# A minibinder against an isochorismatase hydrolase

The binder covers a surface made mostly of loops on an isochorismatase hydrolase from Ktedonobacteria.

Target sequence: MSKQTALIVVDVQVALFKVPGRPTYREEELLANIAHLLEQARASGTPVIYIQHQEQAPSSLVPGTRGWRIHPSITPLEGEMIIPKRSPDAFLATTLDEELQARQITHLVITGCRTDFCVDTTCRAAISHGYDVTLVGDAHSTIDRVVLNAEQIVAHHNATLNGFGSPEHTITVKPTSEVAFA

Starting binder, 71 residues: MDYGFRLSELTIEEKAIVSLMYGQGAKRLIRKLLKTEEERKEFIRLAHALAKKYDVPFNLTEETLNKRFPR

A model of the two together, with the target as the first chain:
Amino acid sequence: MSKQTALIVVDVQVALFKVPGRPTYREEELLANIAHLLEQARASGTPVIYIQHQEQAPSSLVPGTRGWRIHPSITPLEGEMIIPKRSPDAFLATTLDEELQARQITHLVITGCRTDFCVDTTCRAAISHGYDVTLVGDAHSTIDRVVLNAEQIVAHHNATLNGFGSPEHTITVKPTSEVAFA
Amino acid sequence: MDYGFRLSELTIEEKAIVSLMYGQGAKRLIRKLLKTEEERKEFIRLAHALAKKYDVPFNLTEETLNKRFPR
């Protein structure tokens, strides 16, 4: 079976880095790692797909507003796909599965925000849709929550999701430095 | 030194505002804070103050609040 990979960048949008009193855990490193992955994917001809979350007003994530925009440090190139979503699951009620199948993609490299919401949900949903997943363990992050802080959440998800899957499809967690495209 | 403030340090009203800013549910809590005209005005004032303090790109008007949470 031929491995065909896409890089998926989930919800890396301006508003998500501006939550009052709750900074994004290791924001600078997160953005640098995603930028590095983008460079590598583009150099290898690997498709890059951005997932962009949106909400109805009032929200910091209303389409067309500053908060909703993809973070300027990782701006999409001309021709790179941007898929809007309204739930934590990037597959639910979106064109993602159709676009991936049209490109014969079988493997997703997943990055972005938030570790314990859209990243978690999308990783697990990808398994159910028949994809193998590489979750980039130092290229997803979140904010402090009520029970766990962001560092604990990131570490927990990396441990829990590594090896998660079915008999046919698996999530593997790798650091940015170990991710290869082509 | 701790220069930020933590989620546990936000008031009930501020937590509700942050939930609204980021689509994190809490509609029932928010509705409870919007029972009177005075409460609605205070909610909007606090939302603008919080957004300004933290540079959150968030716009809340009586129109959008009333559309989402009708009287």

Initially, the binder gathers around the target's Pro20 and Pro58 and forms salt bridges with its Lys18 and Arg66. All structures and effects here are computed predictions, not measurements. Each design mutates the template, meaning the best binder so far.

## Around the target's Pro20

What comes of changing glutamine 24 to methionine, leucine 50 to isoleucine and valine 56 to isoleucine? The binder's Gln24 grazes the target's Arg22 and Arg145, while Leu50 (helix 3) and Val56 rest against the target's Pro20, Val56 also meeting Lys18. The modelled interaction gets weaker, and the template stays. With no reliable placement for this design, the cause is unclear.

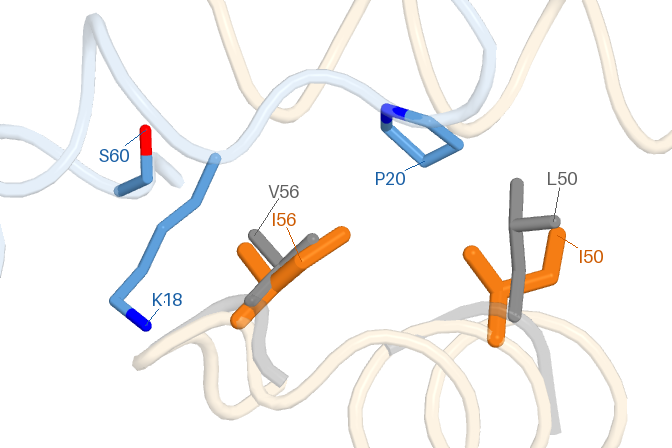
Valine 56 to isoleucine and leucine 50 to isoleucine near the target's Lys18, Pro20 and Ser60, with old side chains gray, new ones orange and target residues blue. In every panel, a dashed line is a polar contact in that particular model; only those that persist from model to model count as bonds in the text.

How about arginine 6 to asparagine, leucine 7 to tryptophan and leucine 20 to tyrosine? The originals respectively brush the target's Gly21, lie against its Arg22 and cover its Pro58. The modelled interface deteriorates sharply, so the mutations are dropped. Two larger rings might crowd the site, but the pose is too uncertain to tell.

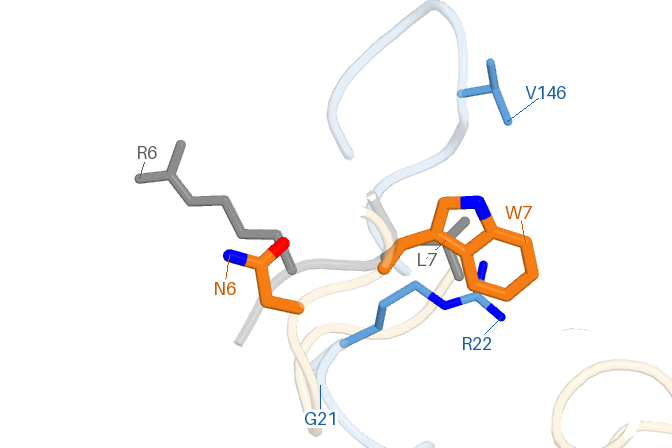
Leucine 7 to tryptophan and arginine 6 to asparagine, overlaid on the earlier pose near the target's Gly21, Arg22 and Val146.

What does leucine 7 to tyrosine do alone, at the loop position touching the target's Arg22? It is predicted to boost binding and joins the template. Tyr7 lies against the target's Gly21 and Arg22 and forms a backbone-to-backbone hydrogen bond with Gly21. This broader contact may outweigh the binder's Leu50 leaving the target's Pro20.

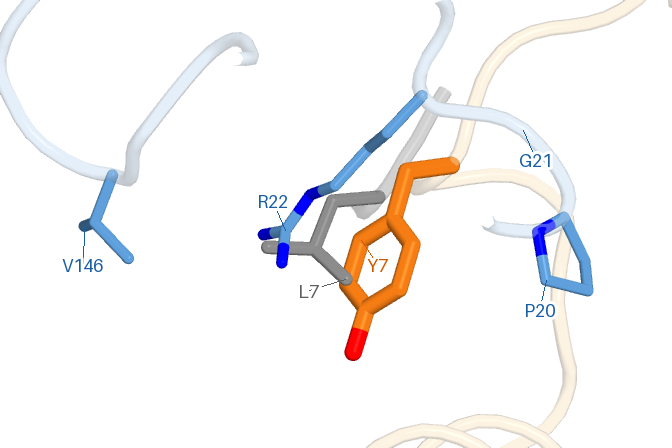
Leucine 7 to tyrosine beside the target's Pro20, Gly21, Arg22 and Val146.

What follows from methionine 1 to glutamate, methionine 21 to leucine and glutamine 24 to glutamate? The binder's Met1 has no lasting contact, Met21 in helix 1 hydrogen-bonds through its backbone to the target's Ser59 and Ser60, and Gln24 skims the target's Arg145. The modelled interaction gets much weaker, and the design is discarded. No dependable pose emerges, leaving the responsible mutation unidentified.

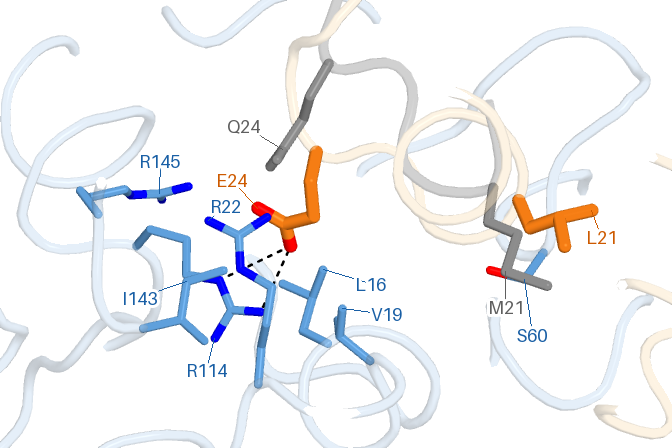
Glutamine 24 to glutamate and methionine 21 to leucine near the target's Val19, Arg22, Ser60 and Arg145.

What is the effect of leucine 10 to valine, where the binder's loop just reaches the target's Pro20? The modelled interface deteriorates, and leucine stays. Val10 makes no steady contact, perhaps because it is too short. The binder gains contacts elsewhere, though, so contacts alone explain the result poorly.

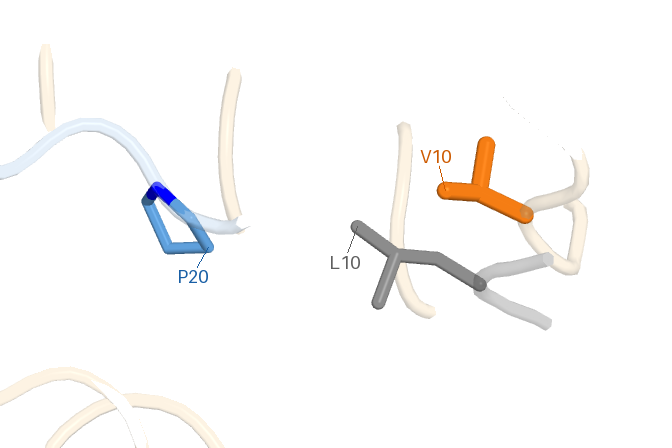
Leucine 10 to valine near the target's Pro20.

And tyrosine 54 to glutamine, in helix 3, where the ring rests on the target's Pro20? This is predicted to diminish binding greatly and is not kept. The binder can no longer be placed with confidence. Aromatic rings stack well on proline, and a flexible, polar glutamine probably cannot supply that flat face.

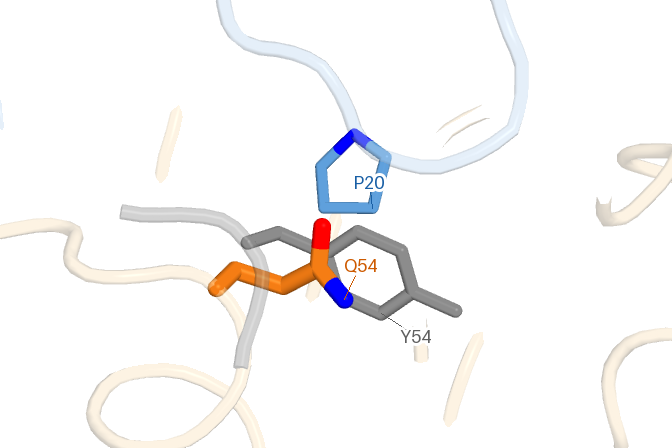
Tyrosine 54 to glutamine beside the target's Pro20.

## The target's two prolines and their neighbours

How does the binder fare with tyrosine 7 to glycine, asparagine 59 to aspartate and arginine 68 to lysine? Tyr7 contacts the target's Gly21 and Arg22; Asn59 grazes the target's Pro58, and Arg68 in helix 4 leans on it. The modelled interaction gets stronger, and all three enter the template. Gly7 loses its hold, the other two positions keep theirs, and the binder's Leu50 returns to the target's Pro20. These contacts do not clearly account for the gain.

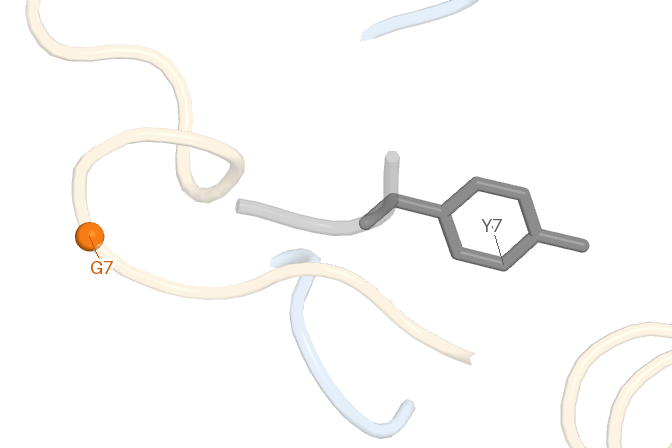
Tyrosine 7 to glycine, with the old binder overlaid on the new pose and no target residue near enough to draw.

What about valine 18 to serine, methionine 21 to serine and phenylalanine 58 to leucine? In that order, the originals meet the target's Pro20, hydrogen-bond through the backbone to its Ser59 and Ser60, and cover its Pro58 and Ser59. The modelled interface deteriorates badly, and the template stands. The pose is unreliable, but shrinking three hydrophobic side chains plausibly removes too much packing.

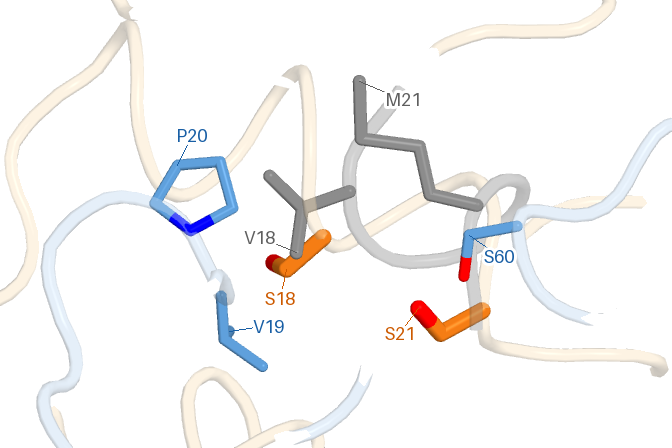
Methionine 21 to serine and valine 18 to serine, overlaid on the earlier pose near the target's Val19, Pro20 and Ser60.

Where do phenylalanine 5 to histidine, tyrosine 54 to valine and aspartate 55 to tyrosine lead? Phe5 touches the target's Arg22, Tyr54 its Pro20, and Asp55 pairs with its Lys18 and Arg66. They are predicted to diminish binding severely and are set aside. There is no trustworthy pose; losing the ring at 54, the charge at 55 or both could be responsible.

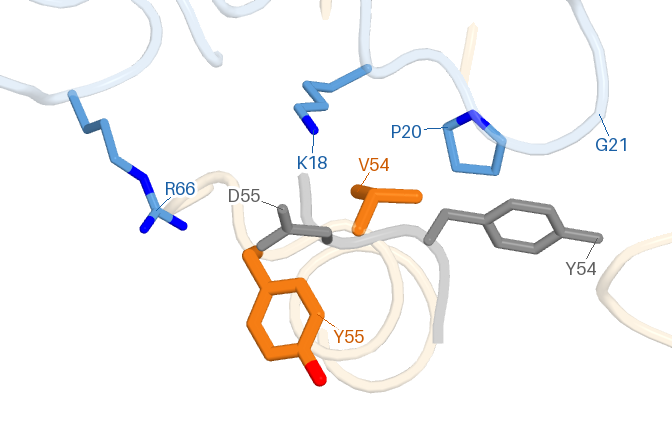
Tyrosine 54 to valine and aspartate 55 to tyrosine near the target's Lys18, Pro20, Gly21 and Arg66.

What happens with glycine 4 to arginine, at a loop position without steady target contact? The modelled interaction is essentially unchanged, and glycine remains. Arg4 finds no regular partner either, which probably explains the indifference.

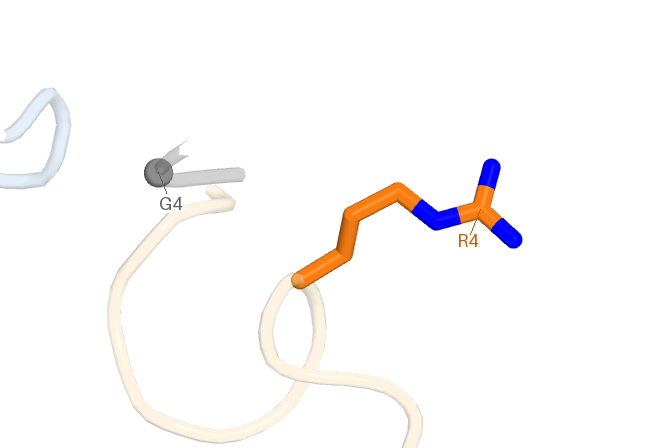
Glycine 4 to arginine, with the old binder overlaid on the new pose and no target residue within drawing range.

What does leucine 10 to tyrosine make of the light touch on the target's Pro20? The modelled interface improves, giving a new template. Tyr10 hydrogen-bonds to the backbone of Pro20 and lies against the target's Arg22, while the binder's Tyr22 adds a hydrogen bond to the target's Val19 backbone. Given the valine result, greater reach and a polar tip seem useful here.

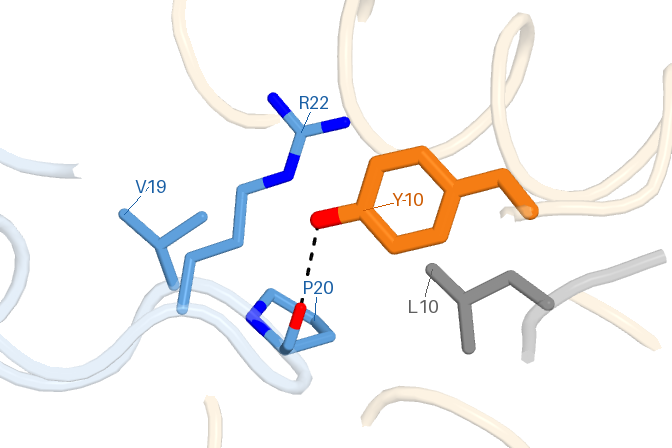
Leucine 10 to tyrosine beside the target's Val19, Pro20 and Arg22.

How does leucine 60 to isoleucine play out, in the binder loop covering the target's Pro58? Predicted binding holds about level, so leucine is retained. Ile60 keeps that contact, and the binder's Thr64 picks up the target's Ala57. The two greasy isomers appear interchangeable here.

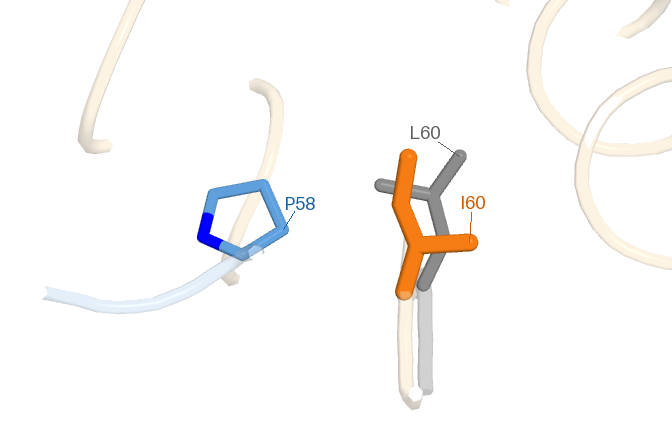
Leucine 60 to isoleucine beside the target's Pro58.

What results from glycine 7 to tyrosine, serine 8 to aspartate and tyrosine 54 to asparagine? Of the originals, only Tyr54 has steady contacts, with the target's Pro20 and Gly21. The modelled interaction gets far weaker, and none is adopted. Tyr7 reaches the target's Gly21 and Arg22, Asp8 stays free, and Asn54 keeps only Pro20. The binder's Tyr10 shifts, and its Tyr22 loses the bond to the target's Val19. The glutamine result makes the missing ring at 54 the leading suspect, though it is not isolated here.

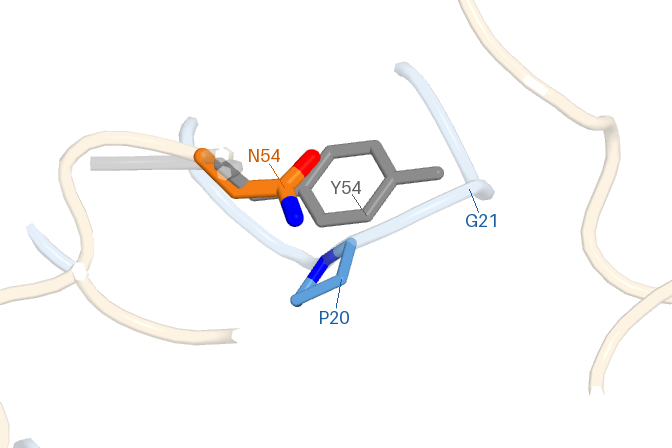
Tyrosine 54 to asparagine beside the target's Pro20 and Gly21.

## The rim of the interface

What does aspartate 55 to glutamate mean for the salt bridges to the target's Lys18 and Arg66? It is predicted to diminish binding, so aspartate stays. Glu55 still pairs with Lys18 but loses both the salt bridge and a backbone hydrogen bond to Arg66. The extra carbon probably misplaces the charge for serving both partners.

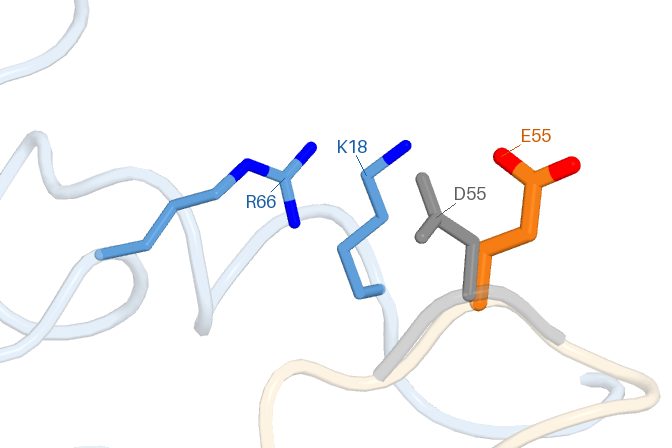
Aspartate 55 to glutamate near the target's Lys18 and Arg66.

And leucine 20 to isoleucine, where helix 1 meets the target's Pro58? The modelled interface is much the same, as the contact persists, and the template is unaltered. Either side chain seems to offer enough nonpolar surface.

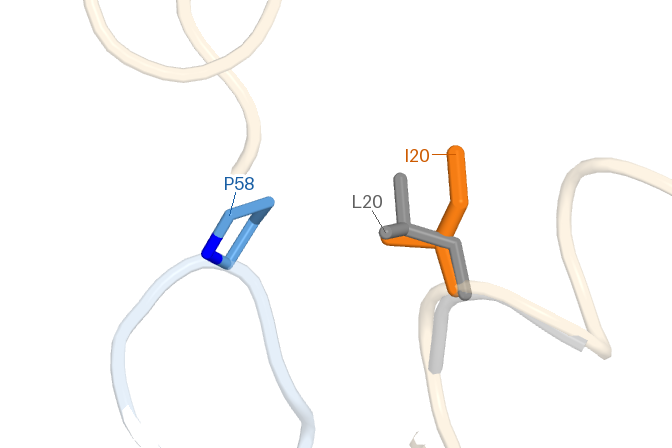
Leucine 20 to isoleucine beside the target's Pro58.

How does phenylalanine 5 to tyrosine turn out, with the old ring against the target's Gly21? Predicted binding hardly moves, and the mutation is left out. Tyr5 has no steady contact, suggesting that the touch on Gly21 contributes little.

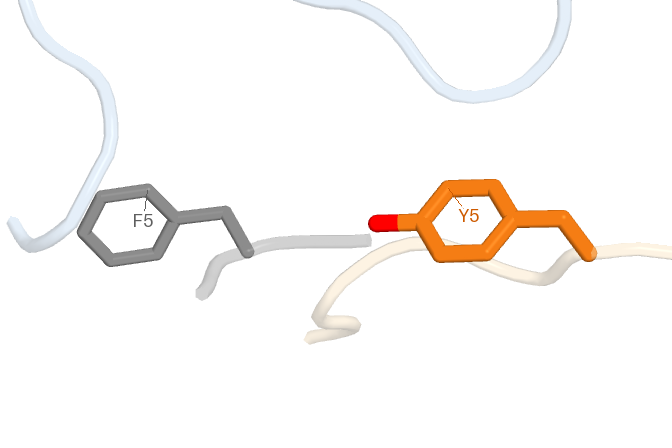
Phenylalanine 5 to tyrosine, with the old binder overlaid on the new pose and no target residue close enough to show.

What do phenylalanine 5 to tyrosine, glycine 7 to tyrosine and leucine 20 to isoleucine do together? Phe5 touches the target's Gly21, Gly7 is free, and Leu20 meets the target's Pro58. The modelled interaction gets stronger, and all three are kept. Tyr5 hydrogen-bonds to the target's Arg145 backbone and lies along Val147, Leu148 and Asn149. Tyr7 hydrogen-bonds to the target's Arg22 and packs against it, Asp144, Arg145 and Val146. Ile20 stays on Pro58. The tyrosines may cooperate to engage this additional loop, but Tyr7 is never tested alone on this template.

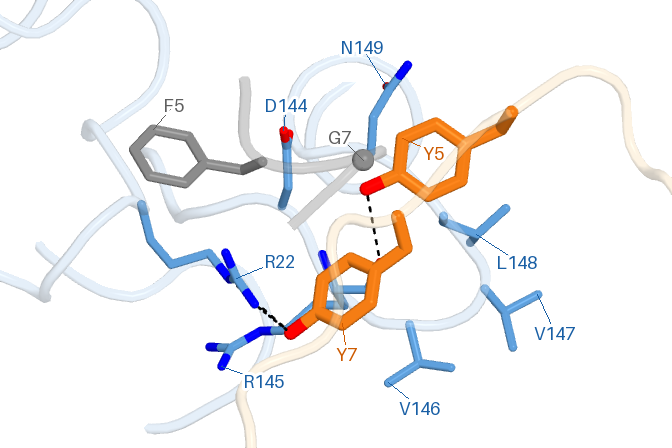
Phenylalanine 5 to tyrosine and glycine 7 to tyrosine, with the old binder overlaid on the new pose near the target's Arg22 and Asp144 to Asn149.

## What the target asks of a binder

That last design is the best overall, with a confidently modelled interface and far stronger predicted binding than the start.

Final binder: MDYGYRYSEYTIEEKAIVSIMYGQGAKRLIRKLLKTEEERKEFIRLAHALAKKYDVPFDLTEETLNKKFPR

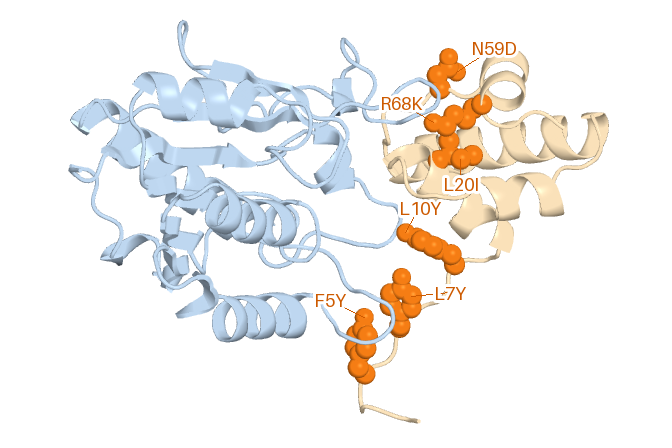
The final complex, with the target pale blue, the binder pale orange and side chains that differ from the start as orange spheres.

The predictions favor surrounding both target prolines with nonpolar surface. The binder's Val18, Met21, Leu50, Tyr54 and Val56 enclose Pro20, while Ile20, Phe58, Leu60, Thr64 and Lys68 cover Pro58. Leucine and isoleucine serve about equally at binder positions 20 and 60.

They also favor well-placed polar contacts. The binder's Asp55 bridges the target's Lys18 and Arg66, and its Tyr10 bonds to the target's Pro20 backbone. The binder's Tyr22, never mutated, bonds to the target backbone at Ala15, Lys18 and Val19. Tyrosines at binder positions 5 and 7 together extend the interface to the target's Asp144 through Asn149.

The modelled results argue against replacing the binder's ring at 54, lengthening its aspartate at 55 or shortening its side chain at 10. Replacing its Met21 also looks risky, although that is only tried alongside other mutations.